# Residue replacements in a minibinder against fibroblast growth factor

The target was fibroblast growth factor: GGDGGAFPPGHFKDPKRLYCKNGGFFLRIHPDGRVDGVREKSDPHVKLQLQAEERGVVSIKGVCANRYLAMKEDGRLLASKCVTDECFFFERLESNNYNTYRSRKYSSWYVALKRTGQYKLGSKTGPGQKAILFLPMSAKS

The starting minibinder was: MSEEVLEALAKNAAAHLKRFMKEPPTPEQERQYIEEYKRALAADPDAPAKELMAEAYRKVILGQ

This is the structural model for those sequences.
């Protein structure tokens, strides 16, 4: 069983910032669970941990907030303290080298930021939109 | 296109490539793949990602 050697779960990979092509905002997860975008890469809440659940499927955790990005049934984005089936996204490389993050549970909807820096409601997202294009960038200081 | 974005695009391609490899690339192979990808993307910014990935893989990983 659980003998003399608990290893830390998840040997850490470098944290990432997710740069949205639409307006140049980094995805931000606030400590209270709100989700938006900000242009300042030094903001502490743009540091994210993308964790592979399986090939091509990730969870997205705010490092400082310790919360997981979730897509809700009404298309809202928020970040949850607990991992649920709403916290998993297909991570796909698009032809222009950006990624999209498509909800696994609500599979027509994408993580997206509007040009204002607010998140875009999932039900208004779709392929071809600039708002759904994200580029992981290193977040080490 | 800024150097920071170019670097990030190339690193993103490398991360996706690694999903399909039986063994992960060595750190030197990964560095060389990223350098080759950046060069190719800068030379043809409209090239589709999968064409750039295949070419860099052939040159760096396969040694061709």
């Amino acid at each position: 069983g659980g003998d003399g050697g608990a290893f830390p779960p998840g040997h850490f990979k470098d944290p990432k910032r997710l740069y949205c092509k639409n307006g140049g905002f980094f995805l931000r997860i606030h400590p209270d669970g709100r989700v938006d975008g900000v242009r300042e890469k030094s903001d502490p809440h743009v540091k994210l941990q993308l964790q592979a659940e399986e090939r091509g499927v990730v969870s997205i955790k705010g490092v400082c907030a310790n919360r997981y990005l979730a897509m809700k049934e009404d298309g809202r984005l928020l970040a949850s303290k607990c991992v649920t089936d709403e916290c998993f996204f297909f991570e796909r490389l698009e032809s222009n080298n950006y990624n999209t993050y498509r909800s696994r549970k609500y599979s027509s909807w994408y993580v997206a930021l509007k040009r204002t820096g607010q998140y875009k409601l999932g039900s208004k997202t779709g392929p071809g939109q600039k708002a759904i294009l994200f580029l992981p960038m290193s977040a080490k200081s | 296109m800024s150097e920071e974005v170019l670097e990030a695009l190339a690193k993103n391609a490398a991360a996706h490539l690694k999903r399909f490899m039986k063994e992960p690339p060595t750190p030197e192979q990964e560095r060389q793949y990223i350098e080759e990808y950046k060069r190719a993307l800068a030379a043809d910014p409209d090239a589709p990602a999968k064409e750039l990935m295949a070419e860099a893989y052939r040159k760096v990983i396969l040694g061709q």

All structures and outcomes described here were predicted by a model, and none was measured experimentally.

## Mutant 1

Four binder residues changed: Glu4 to Asp, Arg19 to Gln, Leu41 to Tyr and Ala47 to Glu. On helix 1, Glu4 had formed salt bridges with target Arg17 and Lys41, and Arg19 with target Glu91. Leu41 and Ala47 had only grazed the target.

Carrying these replacements, the binder was predicted to interact far more weakly than the starting design, which remained the current lead. The model could not place it reliably. The shorter Asp may have fallen short of its partners, but no replacement could be blamed individually.

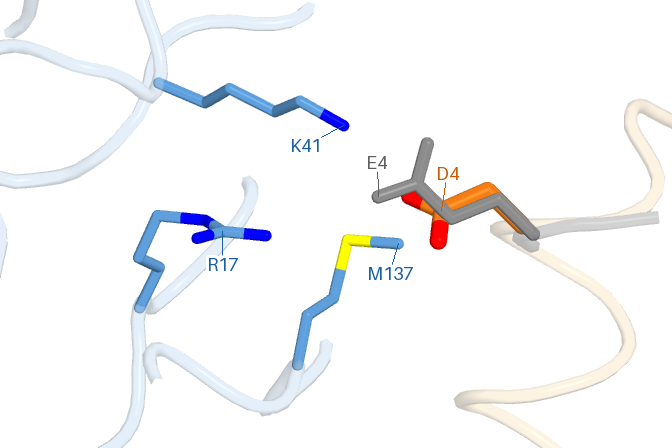
Glu4 to Asp overlaid on the earlier pose, with the old side chain gray, the new one orange, and target Arg17, Lys41 and Met137 blue. Dashes in these pictures mark polar contacts in a single prediction; only those that persist from model to model count as bonds in the text.

## Mutant 2

This mutant combined Glu4 to Met, Leu9 to Val, Arg19 to Lys and Leu41 to Asp. Leu9, on the same helix as the salt-bridging Glu4 and Arg19, had rested against target Asn97, Tyr98 and Leu135.

Per the model, the set probably impaired recognition of the target, and it was dropped. Met4 lay against target Tyr19 and Met137, Val9 reached only Leu135, and Lys19 and Asp41 made no lasting contact. Binder Ala49 also lost its backbone hydrogen bond to target Ser95, so several losses may have added up.

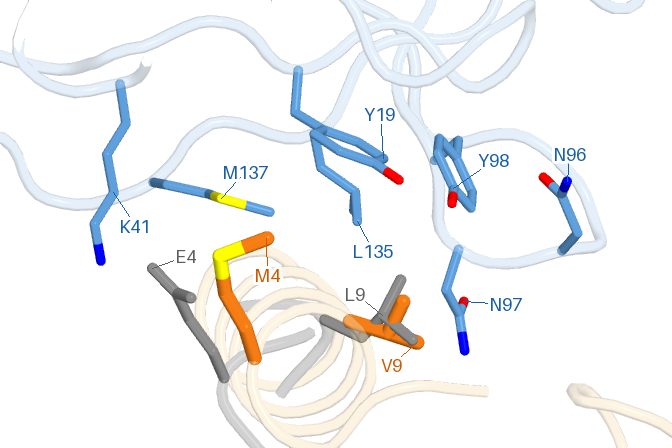
Leu9 to Val and Glu4 to Met, with target Tyr19, Tyr98, Leu135 and Met137.

## Mutant 3

Ala15 to His changed a helix 1 residue that had made no consistent contact.

With His15, the design likely ranked above the current lead in predicted binding, and it took over that role. The ring met target Gly10 and Phe12 and hydrogen-bonded to Glu91. Histidine probably suited this spot by offering both a flat face and polar nitrogens where alanine could not reach.

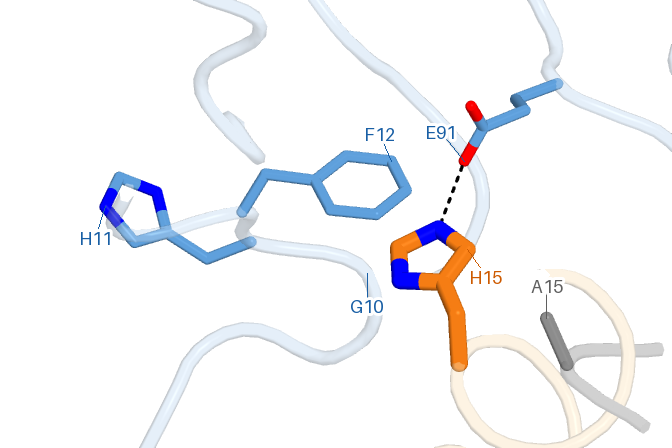
Ala15 to His, with target Gly10, His11, Phe12 and Glu91.

## Mutant 4

Leu52 to Glu altered a helix 3 residue that had just brushed target Asn97.

The computed result was far weaker binding than the current lead's, with no dependable pose. So small a contact hardly explained this. Leucine may have helped hold the binder's helices together, a job poorly suited to a charged group.

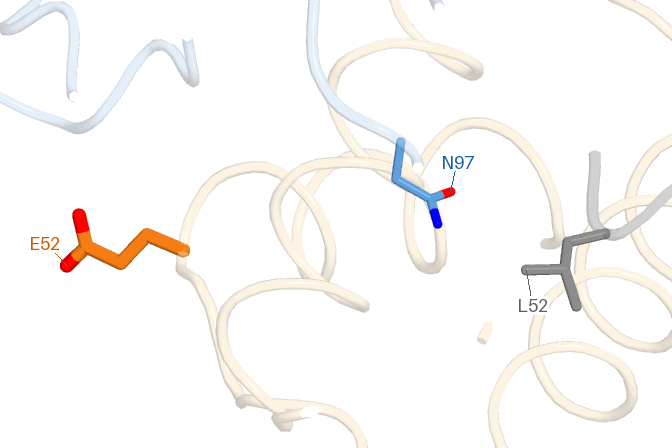
Leu52 to Glu overlaid on the earlier pose, near target Asn97.

## Mutant 5

The replacements were Leu9 to Tyr, Asn12 to Ser, Ala49 to Asp and Leu52 to Ala, all near target Asn97. Asn12, on helix 1, had hydrogen-bonded to that residue's backbone and to target Asn99. Ala49, on helix 3, had nestled against target Leu93, Ser95 and Asn97.

Carrying all four, the binder formed a much weaker predicted interaction than the current lead. Its placement was uncertain, though disturbing several neighbors of one target segment plausibly contributed.

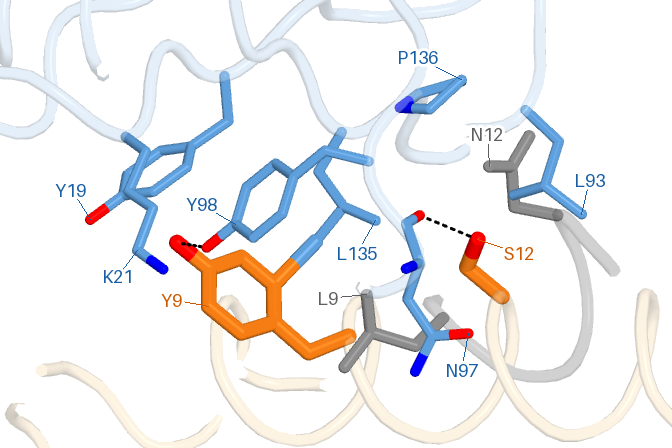
Leu9 to Tyr and Asn12 to Ser, with target Asn97, Tyr98, Leu135 and Pro136.

## Mutant 6

Asn12 to Ala was paired with Pro48 to Leu. Asn12 had bonded to target Asn97 and Asn99, while Pro48, in the loop before helix 3, had skimmed target Ser95.

Per the model, the pair probably impaired recognition severely. No trustworthy pose emerged. A methyl group cannot reproduce an amide's hydrogen bonds, but the loop change could equally have been responsible.

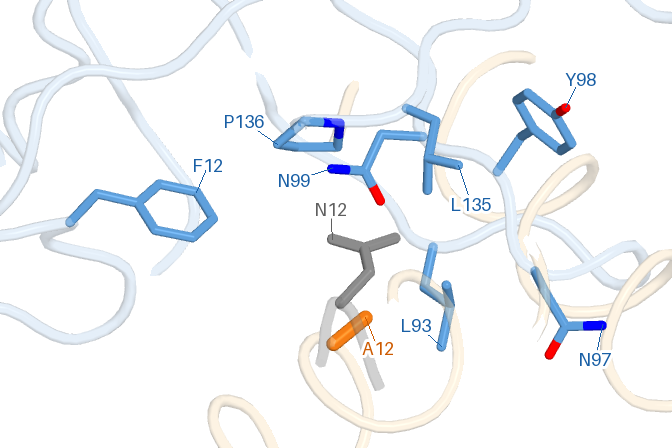
Asn12 to Ala overlaid on the earlier pose, with target Asn97, Asn99, Leu135 and Pro136.

## Mutant 7

Pro48 to Ile changed only that loop residue at the edge of target Ser95.

With Ile48, the design likely ranked far below the current lead in modelled binding. Isoleucine found no stable contact, the binder shifted, and its Tyr37 lost a hydrogen bond to target Asn97. Binder His15 and His16 also lost some packing. Proline's rigidity had probably helped position the helices.

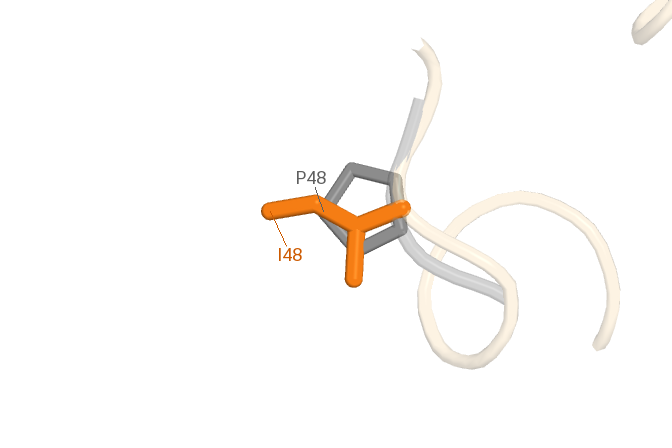
Pro48 to Ile, with the old binder overlaid on the new pose and no target residue close enough to draw.

## Mutant 8

Ala8 to Ile enlarged a helix 1 residue that had sat against target Leu135 and Met137.

Binding was computed to be far weaker than for the current lead. Ile8 touched the same pair, but binder Glu4 lost target Lys41 and Met137, and binder Leu9 lost target Tyr98. The branched side chain probably wedged its neighbors away.

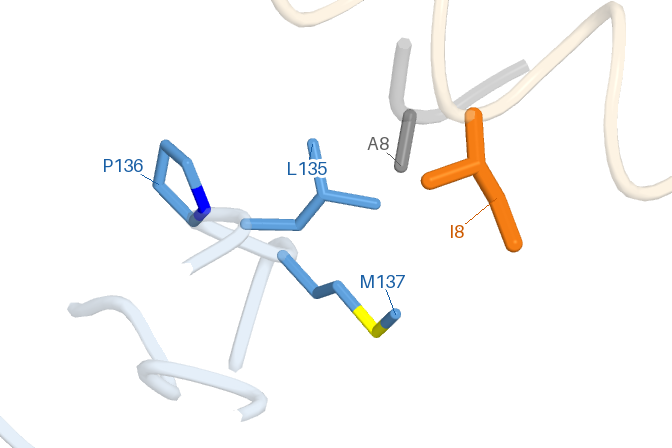
Ala8 to Ile, with target Leu135, Pro136 and Met137.

## Mutant 9

Ala8 to Tyr put an aromatic ring where the methyl had met target Leu135 and Met137.

Carrying Tyr8, the binder was expected to interact far more weakly than the current lead. Tyrosine gained no new partner, and binder Glu4 again lost target Lys41 and Met137. Two differently shaped residues failing alike suggested a size limit.

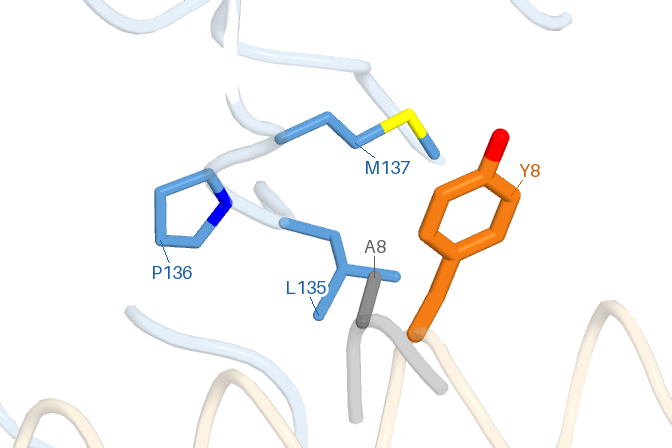
Ala8 to Tyr, with target Leu135, Pro136 and Met137.

## Mutant 10

Val5 to Phe and Phe20 to Leu both lay on helix 1. Val5 had scarcely reached target Leu135 and Met137, and Phe20 had no regular partner on the target.

Per the model, the pair probably enhanced recognition, and this became the current lead. Phe5 settled against target Tyr19, Leu135 and Met137, while Leu20 stayed out of contact. Binder Arg19 gained target Gly56, and binder Met53 lost target Leu93. Better coverage of the hydrophobic patch was the likeliest reason, although Phe5 was not tested alone.

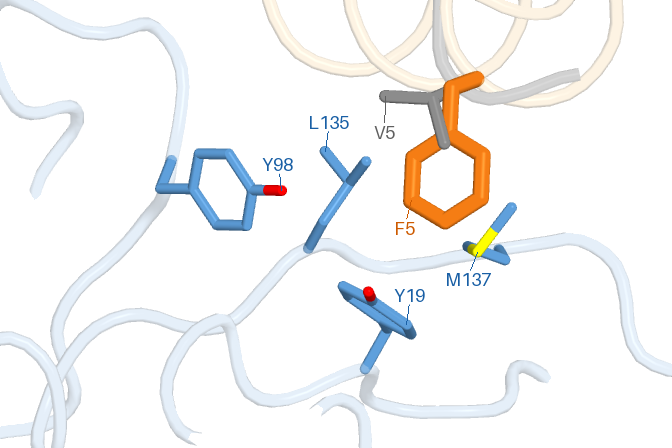
Val5 to Phe, with target Tyr19, Tyr98, Leu135 and Met137.

## Mutant 11

Arg39 to Lys affected a helix 2 residue with no sustained target contact.

With Lys39, the design likely ranked alongside the current lead in predicted binding, and Arg39 was kept. Lysine did not engage the target either, though binder Met53 regained target Leu93. Keeping the same charge away from the interface presumably changed little.

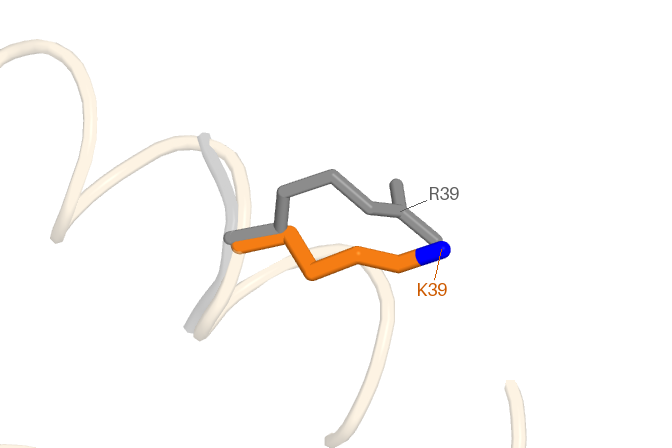
Arg39 to Lys, with no target residue close enough to draw.

## Mutant 12

His15 to Met came with His16 to Ile. His15 had engaged target Gly10, Phe12 and Glu91. His16 had lain along target Glu91, Arg92 and Leu93 and hydrogen-bonded to Asn99.

The calculation gave far weaker binding than for the current lead. Met15 merely grazed target Glu91 and Asn99, and Ile16 kept only Leu93. This surface apparently needed hydrogen-bonding side chains, though each histidine's share was unresolved.

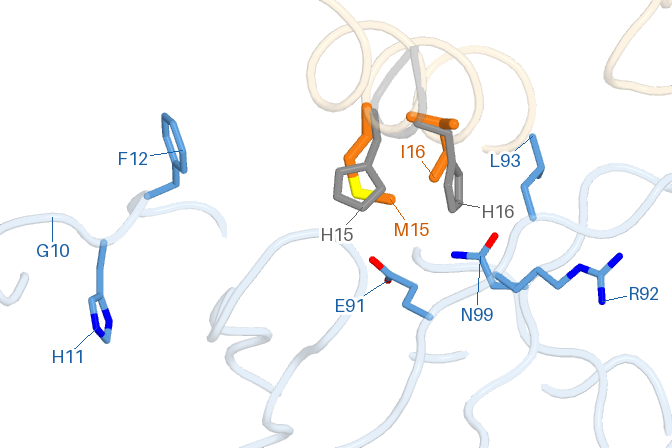
His15 to Met and His16 to Ile, with target Phe12, Glu91, Leu93 and Asn99.

## Mutant 13

Asn12 to Ile was combined with Tyr37 to Thr, the latter on helix 2. Both old residues had hydrogen-bonded to target Asn97, and Asn12 also to Asn99.

Carrying the two, the binder had a far weaker modelled interaction than the current lead and no well-defined placement. Isoleucine lacks a polar group and threonine lacks tyrosine's reach, so either could have loosened the hold on target Asn97.

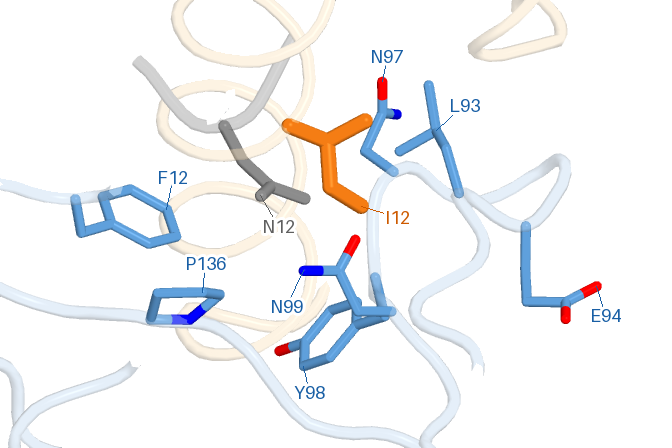
Asn12 to Ile overlaid on the earlier pose, with target Asn97, Asn99 and Pro136.

## Mutant 14

Arg19 to Ile replaced a residue that had touched target Pro9, Gly10, Arg55 and Gly56 and held Glu91 through a salt bridge and a hydrogen bond.

Per the model, this probably left recognition intact, and the current lead stayed. Ile19 contacted target Gly10 and Arg55, bonding to the latter through its own backbone. Either these contacts compensated or the salt bridge was worth little, as is common near solvent.

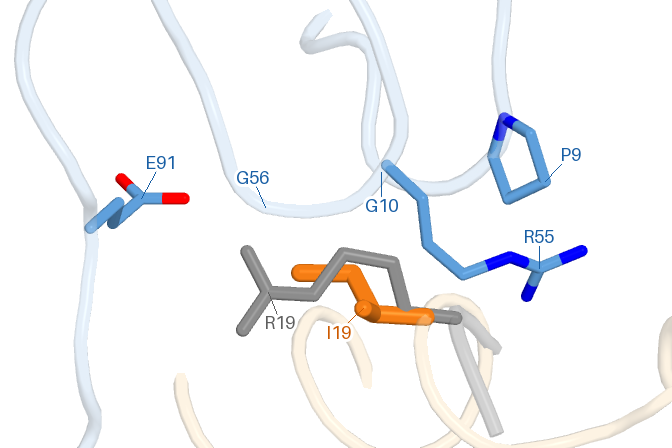
Arg19 to Ile, with target Gly10, Arg55 and Glu91.

## Mutant 15

This mutant contained Phe5 to Trp, His16 to Gln, Arg19 to Thr and Pro48 to His. On the target, Phe5 had covered the Tyr19 patch, His16 and Arg19 had met Glu91, and Pro48 had brushed Ser95.

With these four, the design likely fell far below the current lead in predicted binding. Trp5 kept the same partners, Gln16 retained only target Leu93, Thr19 made just a backbone bond to target Arg55, and His48 stayed marginal. Binder Glu4 lost target Arg17. Removing His16 or Pro48 was a plausible cause, given earlier mutants.

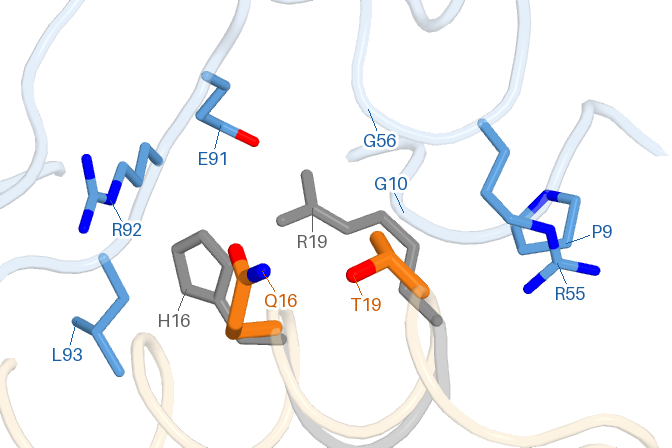
Arg19 to Thr and His16 to Gln, with target Arg55, Glu91, Arg92 and Leu93.

## Mutant 16

Ala49 to Phe enlarged the residue that had fitted against target Leu93, Ser95 and Asn97 and bonded backbone to backbone with Ser95.

Computed binding was weaker than the current lead's. Phe49 touched target Leu93, Glu94 and Ser95, but the backbone bond and the Asn97 contact disappeared. The ring probably held the two main chains apart.

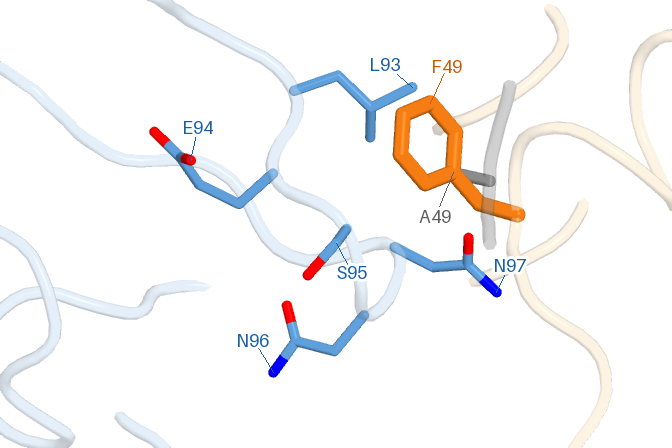
Ala49 to Phe, with target Leu93, Glu94, Ser95 and Asn97.

## Mutant 17

Arg19 to Lys, now made alone, preserved the charge that had paired with target Glu91.

Carrying Lys19, the binder was predicted to match the current lead, which was retained. This time lysine kept the salt bridge, and its backbone bonded to target Arg55. Since isoleucine had fared equally well, charge seemed optional here.

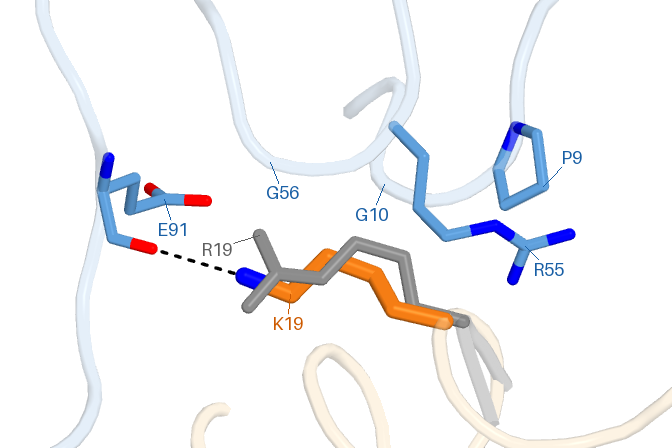
Arg19 to Lys, with target Pro9, Gly10, Arg55 and Glu91.

## Mutant 18

The replacements were Glu7 to Gln, Leu9 to His and Arg19 to Leu on helix 1, plus Lys50 to Glu on helix 3. Leu9 had contacted target Asn97, Tyr98 and Leu135, and Arg19 had bridged to target Glu91. Glu7 and Lys50 had no persistent target partners.

Per the model, the combination probably enhanced recognition, and it became the current lead. His9 kept leucine's contacts and added a hydrogen bond to the target's Asn97 backbone. Glu50 hydrogen-bonded to target Ser95, Leu19 made only a backbone bond to target Arg55, and Gln7 remained uninvolved. The backbone of binder Ala47 gained a bond to target Asn97, while binder Asn12 lost its own. New polar contacts along this segment may have outweighed the losses, but no replacement was isolated.

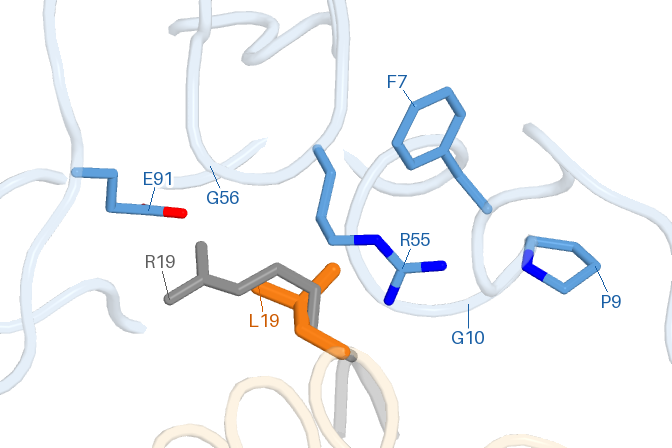
Arg19 to Leu, with target Pro9, Gly10, Arg55 and Glu91.

## The best design and what the target wants

Mutant 18 was the best overall, with far stronger predicted binding than the start. It combined its own replacements with His15, Phe5 and Leu20.

Final sequence: MSEEFLQAHAKNAAHHLKLLMKEPPTPEQERQYIEEYKRALAADPDAPAEELMAEAYRKVILGQ

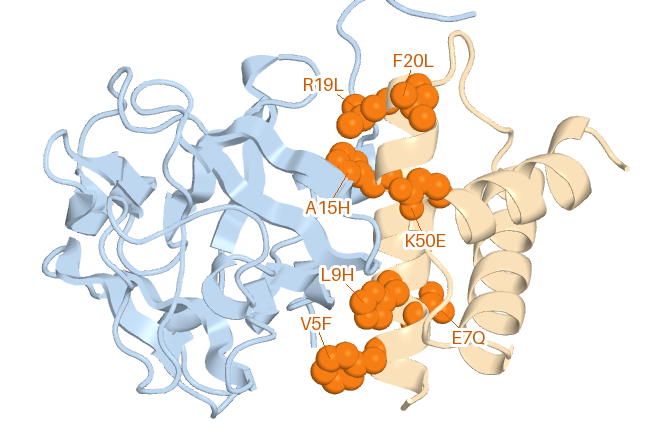
The final complex, with the target pale blue, the binder pale orange, and side chains differing from the start as orange spheres.

The predictions favored an interface carried mainly by binder helix 1. Glu4 paired with target Arg17 and Lys41, while an aromatic Phe5 and a small Ala8 covered the patch around target Leu135 and Met137. Further along, side chains that could both pack and hydrogen-bond were favored: binder His9, Asn12, His15 and His16, facing target Asn97, Asn99 and Glu91. Only His15 was shown to be a gain by itself. Binder position 19 accepted either a positive or an aliphatic side chain.

Around target Ser95 and Asn97, the favored binder offered Tyr37 and Glu50 for hydrogen bonds and a small Ala49 for close backbone approach. The predictions argued against bulk at binder positions 8 and 49 and, from combined replacements only, against nonpolar residues at 12, 15 and 16. They also favored keeping Pro48 and avoiding a negative charge at Leu52, even though these two binder residues hardly met the target.